Side-chain choices in a minibinder against a putative phage death-on-curing protein

A tyrosine near the target's N terminus is the most distinctive residue of this site, offering an aromatic ring for packing and a hydroxyl for hydrogen bonding. The target is a putative phage death-on-curing protein from Burkholderiales, and the 63-residue minibinder meets it mainly through its own helices 2 and 3. All structures and outcomes here are computed predictions, and none has been confirmed by experiment.

Target sequence: MLLDAPYVITVHDHILFAEGGLPGYGQAGIGGVEAVLARVENHAYYAGLDDIFGIAAMYAVAIARGHVFNDGNKRTALVCALAFLDLEGYDLPAGPEIEVQLVEIMVEVAQGKVEREDLADYLSVIYGPRESNLPA

Starting binder: MKEVEREAEKIVASLNNEEVMEVLVGLQVKAVLNYPDEGTREGRILKAAFKVFREGYKKRFGQ

In silico complex, binder last:
Amino acid sequence: MLLDAPYVITVHDHILFAEGGLPGYGQAGIGGVEAVLARVENHAYYAGLDDIFGIAAMYAVAIARGHVFNDGNKRTALVCALAFLDLEGYDLPAGPEIEVQLVEIMVEVAQGKVEREDLADYLSVIYGPRESNLPA
Amino acid sequence: MKEVEREAEKIVASLNNEEVMEVLVGLQVKAVLNYPDEGTREGRILKAAFKVFREGYKKRFGQ
């Protein structure tokens, strides 16, 4: 199920509460949140709703690069991507080593060094081996 | 953790849709930012509560 604007905004509020930072939206106001979500919806329309890792990566890229908020864009982007995976039945990352890697990759996403397809492939490697994929 | 799940289910039943979403988001943020160690009681409690709120959210918001 796709995330909505209240969900994304709530994630950002929790990020700022936990880590601090300048509250508020970027120049587009709440419209920036809505624009990012429209981009994710358009991707899902063309790729299909079962493109789970592609959709998750789109949340991450669109939020991290969209200057949606004054602060916390990378963390909000990461949490939203992983929240979508969690809602689709994928467990959140196991252990702090994976968590550190995801944070470092989000910096590269924001810099334009990691593109959506690369991130989707990475997420599929971490999460793709589901219990249903194990040999009997 | 059955006790934790049962208590969490009572809480979900007492909450409106927005409140369920707010709690789930808080759990997700905590899990991503401070990944709970399932070897600890706190981590196991968090995972049990997370499971219940995830299902509550999905029932209310369309899956």

Each candidate mutates the baseline, meaning the best binder design so far, and is compared with it. Mutations carry forward only when the candidate becomes the new baseline.

The first candidate is V25K. Binder Val25, on helix 2, nestles among target Tyr7, Thr10, Val11 and His14. Set against the baseline, this variant is predicted to be a far weaker binder. No reliable pose emerges, probably because lysine forces a long, charged side chain into a snug, largely nonpolar spot.

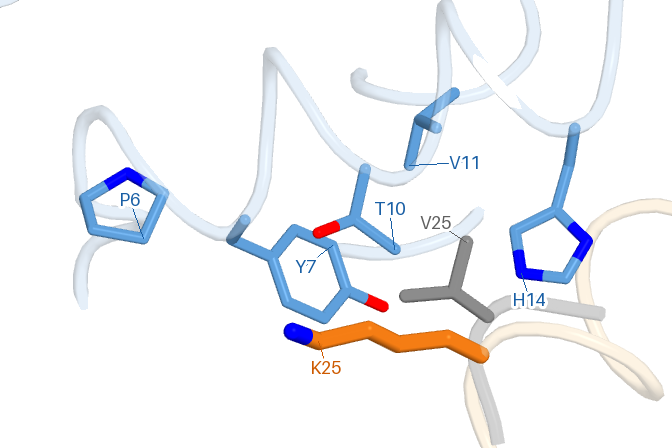
V25K near target Tyr7, Thr10, Val11 and His14, with the old side chain gray, the new one orange and target residues blue. These views use one predicted model apiece and draw its polar contacts as dashes; some don't hold up in repeat predictions, and the text doesn't count them.

In V29K + Y57Q, binder Val29 starts against target His14 and Ile15, and binder Tyr57, on helix 3, against target Met1, Tyr7 and Leu87. In terms of predicted binding, the pair is a large step backward. The binder cannot be placed with confidence. Both mutations put polar groups where there was hydrophobic packing, so either could be responsible.

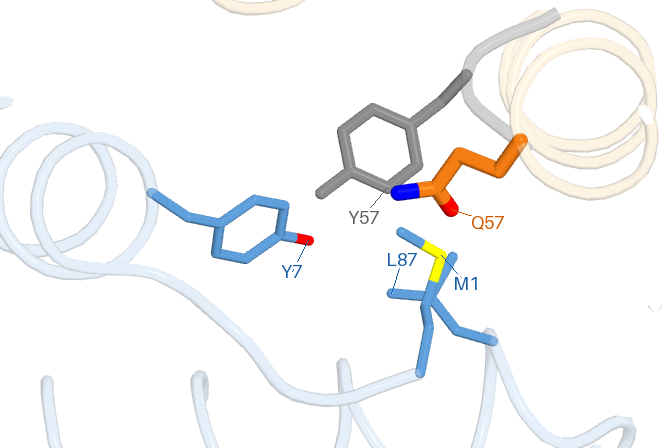
Y57Q laid onto the earlier design's pose, with target Met1, Tyr7 and Leu87.

V32M changes a helix 2 valine resting on target Leu78, Val79 and Leu82. With it in place, the binder is expected to roughly match the baseline. Methionine keeps target Val79 and Leu82 but leaves Leu78, while binder Tyr35 picks up target Leu92. This greasy patch seems to tolerate a flexible hydrophobe without rewarding it.

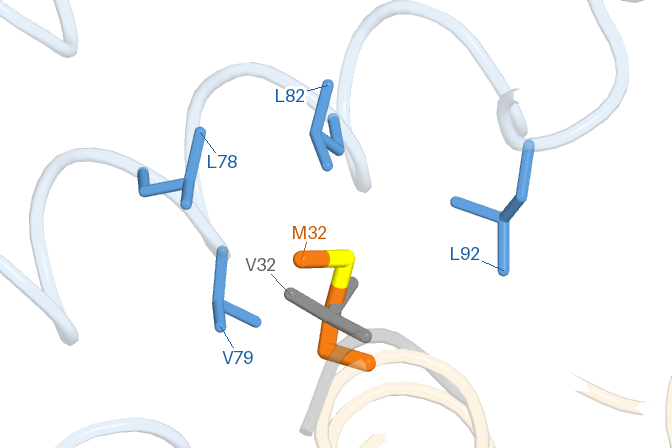
V32M with target Leu78, Val79, Leu82 and Leu92.

E22S + F50L replaces a helix 2 glutamate that grazes target Thr10 and His14, and a helix 3 phenylalanine lying on target Asp86 and Leu92. The prediction, in short, is a large improvement, and this becomes the baseline. Binder Ser22 hydrogen bonds to target His14 through both side chain and backbone. Binder Leu50 has no steady contact, but the binder's Ala31 and Val32 gain target Leu92, and its Leu33 gains target Val79. Smaller side chains may let helix 2 settle closer, though neither mutation is tested alone.

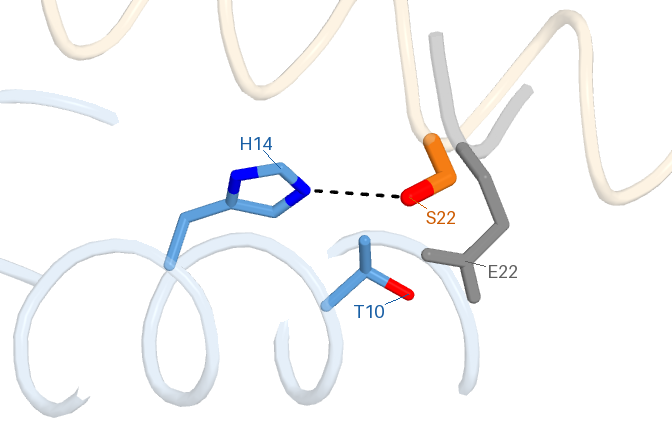
E22S with target Thr10 and His14.

Next comes M21Y + R54K + Y57F. Binder Met21 touches target Pro6 and Tyr7, binder Arg54 forms a salt bridge with target Asp86, and binder Tyr57 covers target Met1, Tyr7 and Leu87. With these mutations, the modelled hold on the target loosens sharply. The new tyrosine adds hydrogen bonds to target Asp4 and the Tyr7 backbone, and the lysine and phenylalanine keep their predecessors' partners. Binder Ala31 loses target Leu92, but the contacts hardly explain so large a drop.

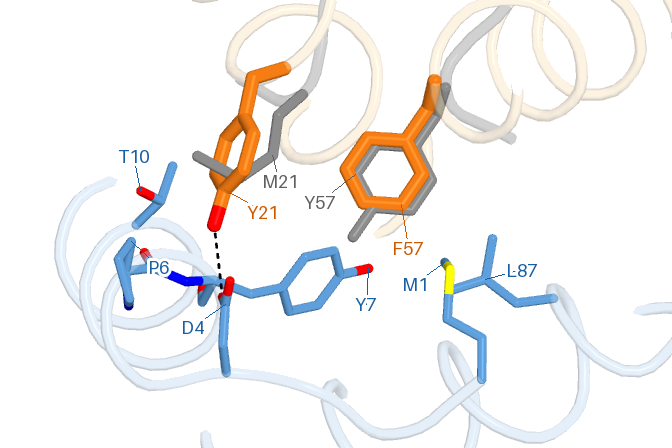
M21Y + Y57F with target Met1, Asp4, Pro6, Tyr7, Thr10 and Leu87.

E38D + L50Y alters a loop glutamate and a helix 3 leucine, neither in steady contact with the target. When the pair enters the baseline, predicted binding is weakened. Binder Asp38 stays clear, while the tyrosine touches target Leu92 and hydrogen bonds to Asp86. Binder Gln28 loses its own bond to that aspartate, and binder Ala31 loses target Leu92. An aromatic ring at position 50 may crowd helix 2.

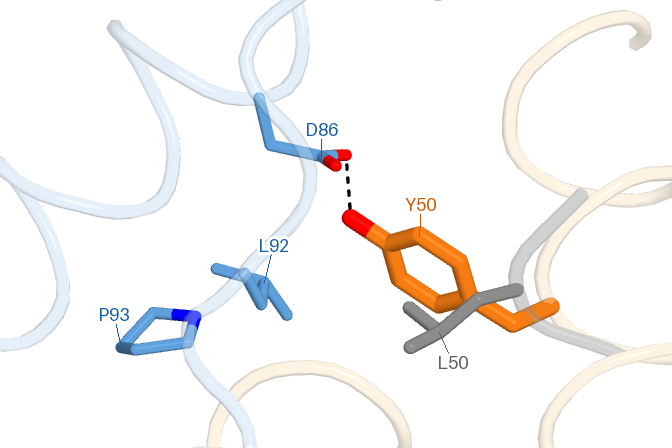
L50Y with target Asp86, Leu92 and Pro93.

In G26S + L33K + Y57M, the original glycine skims target His14, the leucine on helix 2 lies against target Ile15 and Val79, and the tyrosine meets target Met1, Tyr7 and Leu87. This variant is computed to be a much weaker binder than the baseline. Serine adds nothing, lysine abandons the hydrophobic patch and only brushes target Glu99, and methionine misses target Leu87. Lost nonpolar packing is the likely cost.

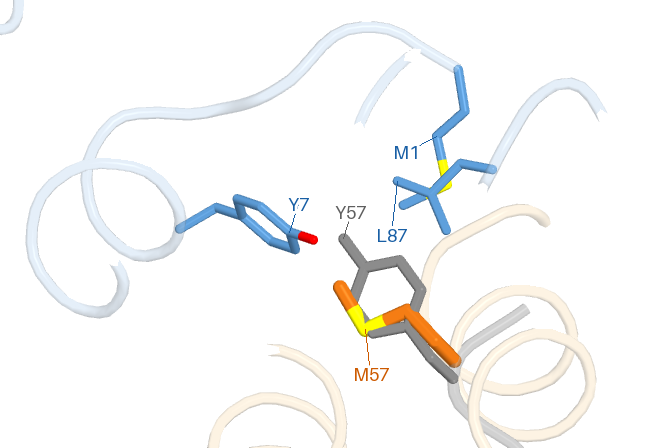
Y57M with target Met1, Tyr7 and Leu87.

V29L + Q63I changes the valine on target His14 and Ile15, plus the binder's last residue, which has no steady partner. For predicted binding, this is a step backward. The isoleucine stays free and the leucine reaches target Val79, but binder Val32 loses target Leu78 and Val79, and binder Ser22 loses a hydrogen bond to target His14. The extra carbon seems to displace its neighbours.

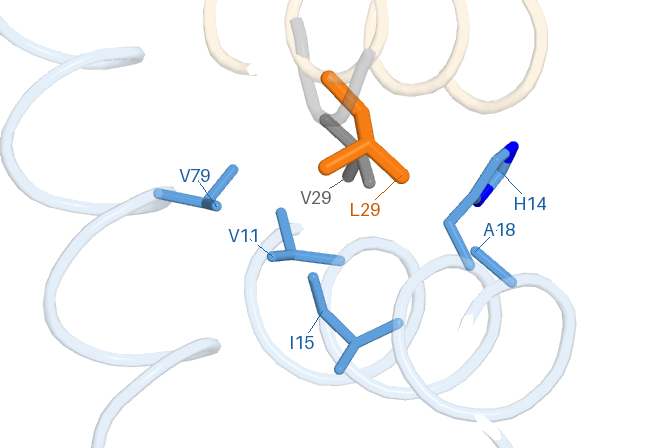
V29L with target His14, Ile15 and Val79.

Q28R + R54M changes residues that share target Asp86. Binder Gln28 hydrogen bonds to it and to target Tyr7 while touching Ala83 and Leu92, and binder Arg54 supplies the salt bridge. With both mutations in place, the binder is predicted to fall far short of the baseline. Binder Arg28 takes over the salt bridge but drops the glutamine's other partners, and the methionine lies on target Asp86 and Leu87. Helix 2 also loses target Leu92, suggesting that a relocated charge cannot replace the original network.

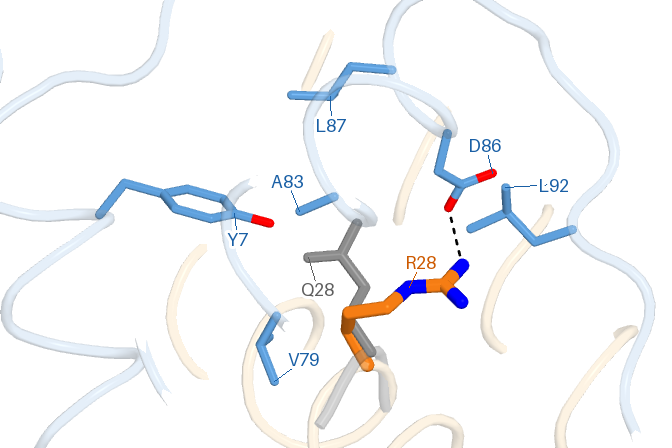
Q28R with target Tyr7, Ala83, Asp86 and Leu92.

L33I + K58A replaces the leucine on target Ile15 and Val79, and a helix 3 lysine that touches target Leu87 and hydrogen bonds to its backbone. The computed verdict is a setback. Isoleucine makes only glancing contacts and alanine has no steady ones. Either the altered branching or the missing hydrogen bond could account for it.

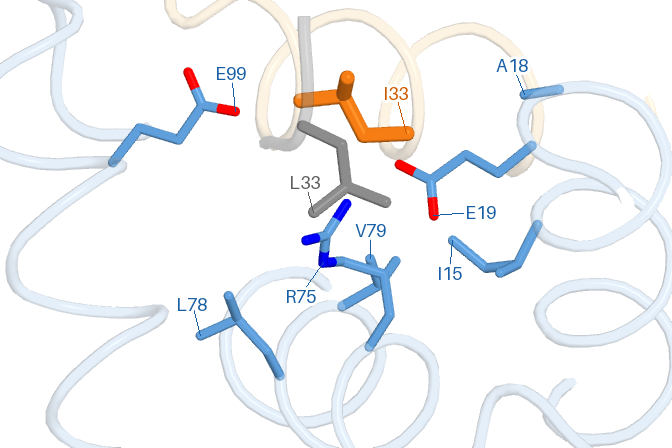
L33I with target Ile15, Glu19, Arg75, Val79 and Glu99.

Y35S changes a binder loop tyrosine in light contact with target Pro93, Gly95 and Glu99. With it, the predicted hold tightens, and the candidate becomes the baseline. Serine hydrogen bonds to the backbone of target Gly95 and, through its own backbone, to target Glu99. Binder Pro36 adds a backbone bond with target Gly95, and binder Leu50 reaches target Leu92. A small residue probably lets the two loops approach.

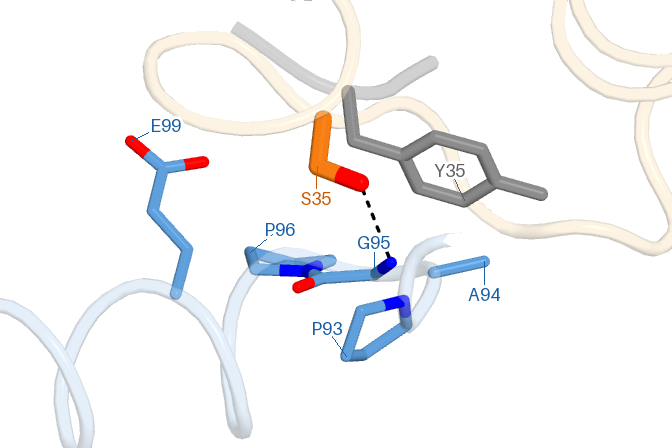
Y35S with target Pro93, Gly95, Pro96 and Glu99.

V25Q + L33D + Y57L changes the valine between target Tyr7 and His14, the leucine on target Ile15, Arg75 and Val79, and the tyrosine over target Met1, Tyr7 and Leu87. Introducing them greatly weakens predicted binding. There is no trustworthy pose to inspect, but burying an amide and a carboxylate against nonpolar surfaces is likely costly.

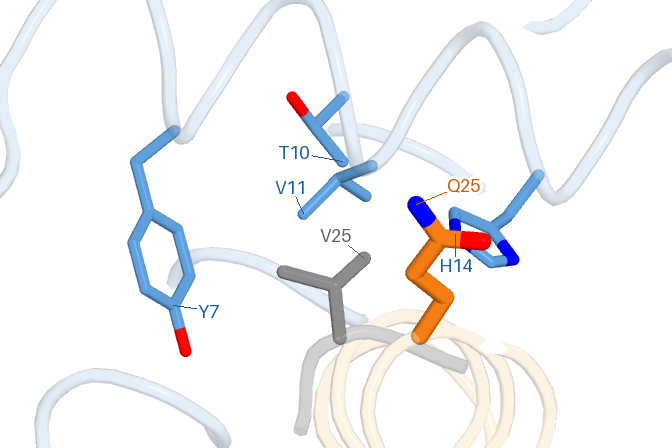
V25Q laid onto the earlier design's pose, with target Tyr7, Thr10, Val11 and His14.

In V32L + S35K, the valine begins on target Leu78, Val79, Leu82 and Leu92, and the serine is bonded to target Gly95 and Glu99. Next to the baseline, this variant is expected to bind far more weakly. Leucine trades target Leu78 and Val79 for Ala83, lysine loses the loop hydrogen bonds, and packing thins elsewhere on helix 2. Since methionine is tolerated at position 32, leucine's shape or the bulk at 35 seems a likelier cause than size at 32 alone.

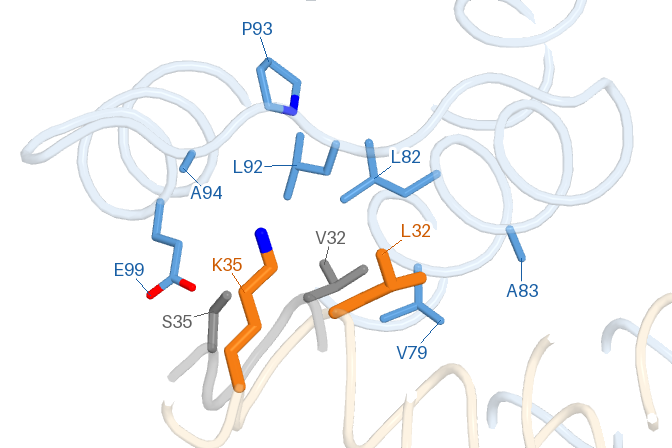
V32L + S35K with target Val79, Leu82, Ala83, Leu92 and Glu99.

N34Y + G43F + F61Q works around the rim. Binder loop residue Asn34 grazes target Glu99, while on helix 3 binder Gly43 has no steady contact and Phe61 skims target Met1. In terms of predicted binding, this is an improvement, and it becomes the baseline. The tyrosine lies on target Ala18 and Glu19 and hydrogen bonds to the latter, the phenylalanine covers target Pro93, and the glutamine rests on target Met1. Binder Ala31 and Lys47 also gain target Pro93. The wider footprint apparently outweighs losing the hydrogen bonds of binder Ser35 and Pro36, though no single mutation can be credited.

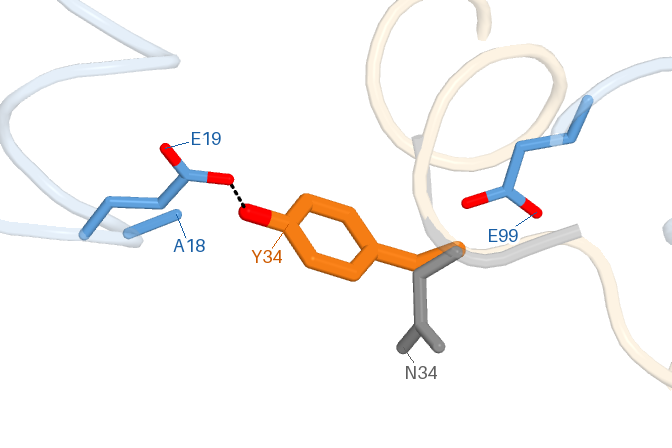
N34Y with target Ala18, Glu19 and Glu99.

S35F replaces the loop serine, which now sits against target Pro96. With it in place, the binder is predicted to underperform the baseline. The ring only brushes target Gly95 and Pro96, and binder Ala31, Phe43 and Lys47 all lose target Pro93. Despite some new contacts elsewhere, bulk here seems to disturb the fit against the target loop.

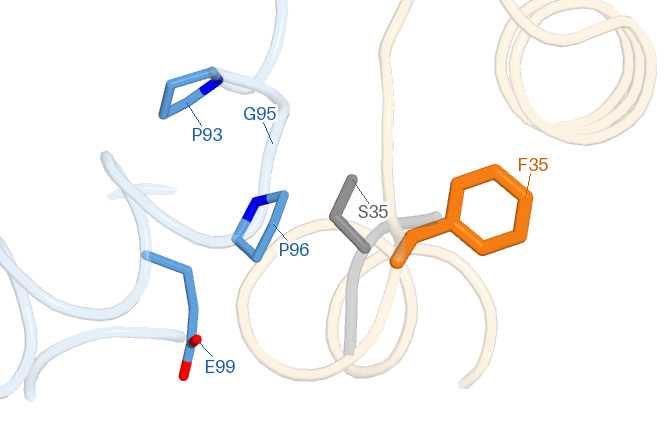
S35F with target Pro93, Gly95, Pro96 and Glu99.

V25L + Y57D changes residues flanking target Tyr7: the valine also meets target Thr10, Val11 and His14, and the tyrosine target Met1 and Leu87. The prediction amounts to a major setback. No dependable pose is found. A charge in place of the aromatic ring is a plausible cause, though the leucine may contribute.

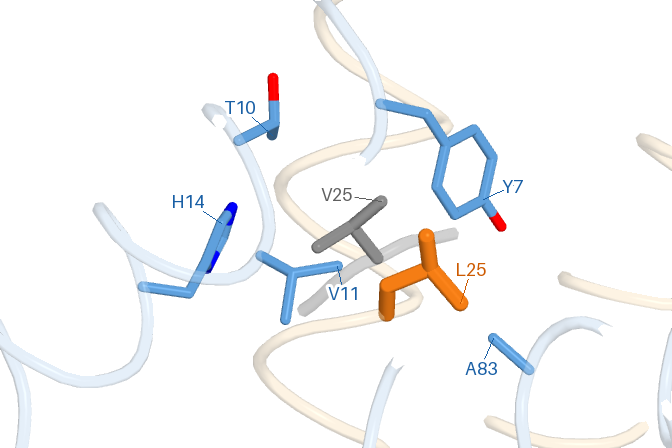
V25L laid onto the earlier design's pose, with target Tyr7, Thr10, Val11 and His14.

V25L + G26N pairs the same valine mutation with a change to the adjacent glycine, which lightly touches target His14. Here the modelled grip loosens. Leucine keeps target Tyr7, Thr10 and Val11 but cedes His14 to the asparagine, and binder Met21 loses target Thr10. The larger pair probably fits less well. Because this loss is milder, Y57D likely contributes to the previous one.

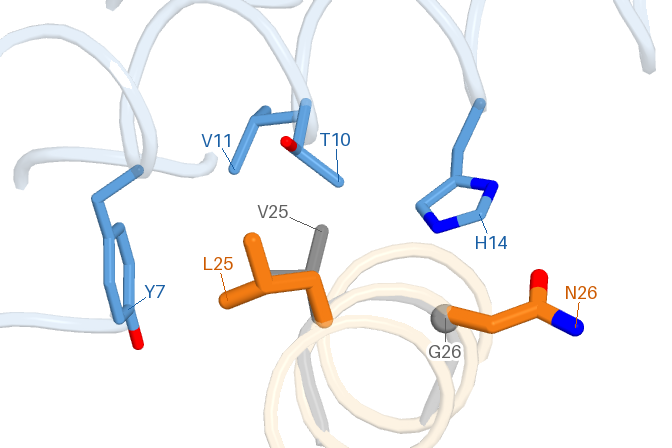
V25L + G26N with target Tyr7, Thr10, Val11 and His14.

D37W changes a binder loop aspartate that just reaches target Pro96. When it is introduced, predicted binding is essentially unchanged, so the baseline stays. Tryptophan lies on target Pro96 and Glu97, and binder Ser35 regains its hydrogen bonds, but binder Val32 and Leu50 lose target Leu92. Gains at the edge may cancel losses nearer the centre.

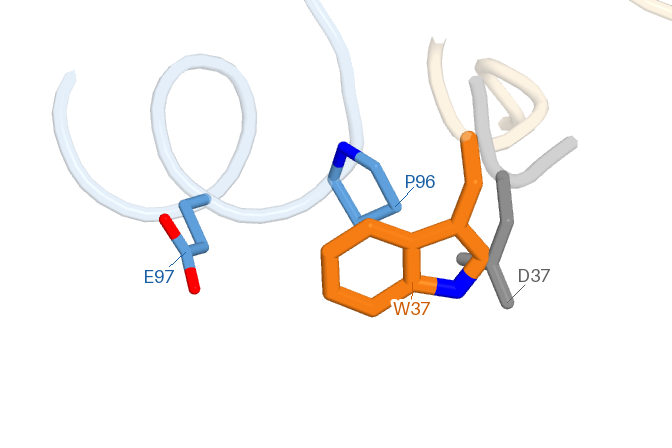
D37W with target Pro96 and Glu97.

Q28R + V29Y + L50R replaces the glutamine bonded to target Tyr7 and Asp86, the valine on target His14 and Ile15, and the leucine on target Leu92. Set against the baseline, this variant is a far weaker binder in the prediction. Its placement is too uncertain to read contacts from, but so much added bulk and charge probably overfills the interface.

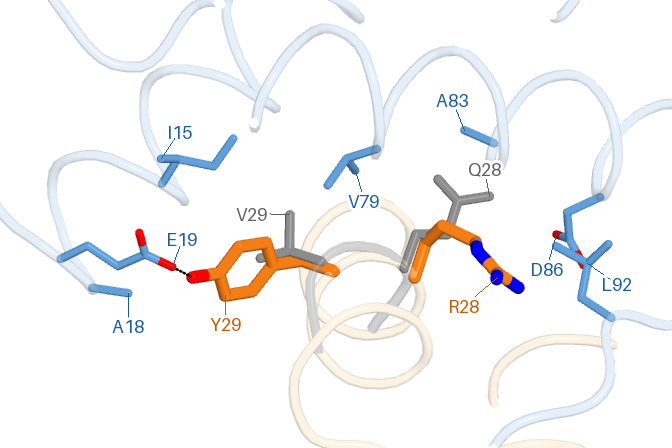
Q28R + V29Y laid onto the earlier design's pose, with target Ile15, Val79, Asp86 and Leu92.

The best design overall carries E22S + N34Y + Y35S + G43F + F50L + F61Q. It has a confidently modelled interface and is predicted to bind far better than the start.

Final binder: MKEVEREAEKIVASLNNEEVMSVLVGLQVKAVLYSPDEGTREFRILKAALKVFREGYKKRQGQ

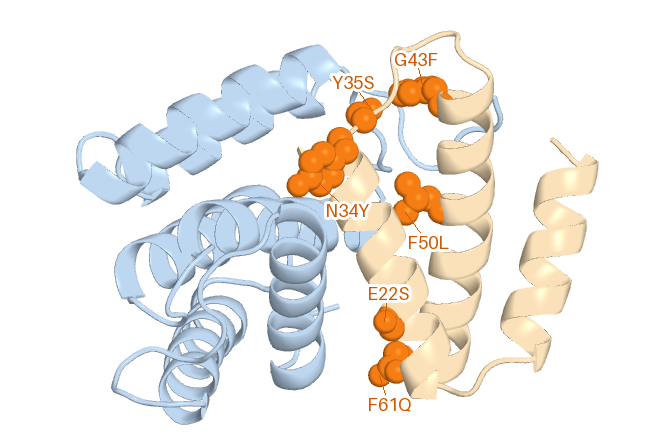
The whole final complex, with the target pale blue, the binder pale orange and side chains that differ from the start as orange spheres.

For this target, the predictions favor a binder whose helix 2 presents compact hydrophobes: valines at 25 and 29 against the target helix bearing Tyr7 and His14, valine or methionine at 32 near target Leu82, and leucine at 33 on target Ile15 and Val79. The favored polar contacts are binder Ser22 to target His14, binder Gln28 to target Tyr7 and Asp86, and binder Arg54 to target Asp86. On helix 3, they favor keeping Tyr57 and Lys58 against target Leu87, with leucine rather than an aromatic at 50. At the rim, they favor a small serine at 35, and aromatics at 34 and 43 facing target Glu19 and Pro93 respectively.

They disfavor charged or strongly polar residues at binder positions 25, 29, 33 and 57, and extra bulk at 25, 28, 29 and 35. Many of these preferences rest on combined mutations, so the firmest are those tested alone: no lysine at 25, some latitude at 32, and serine over an aromatic ring at 35.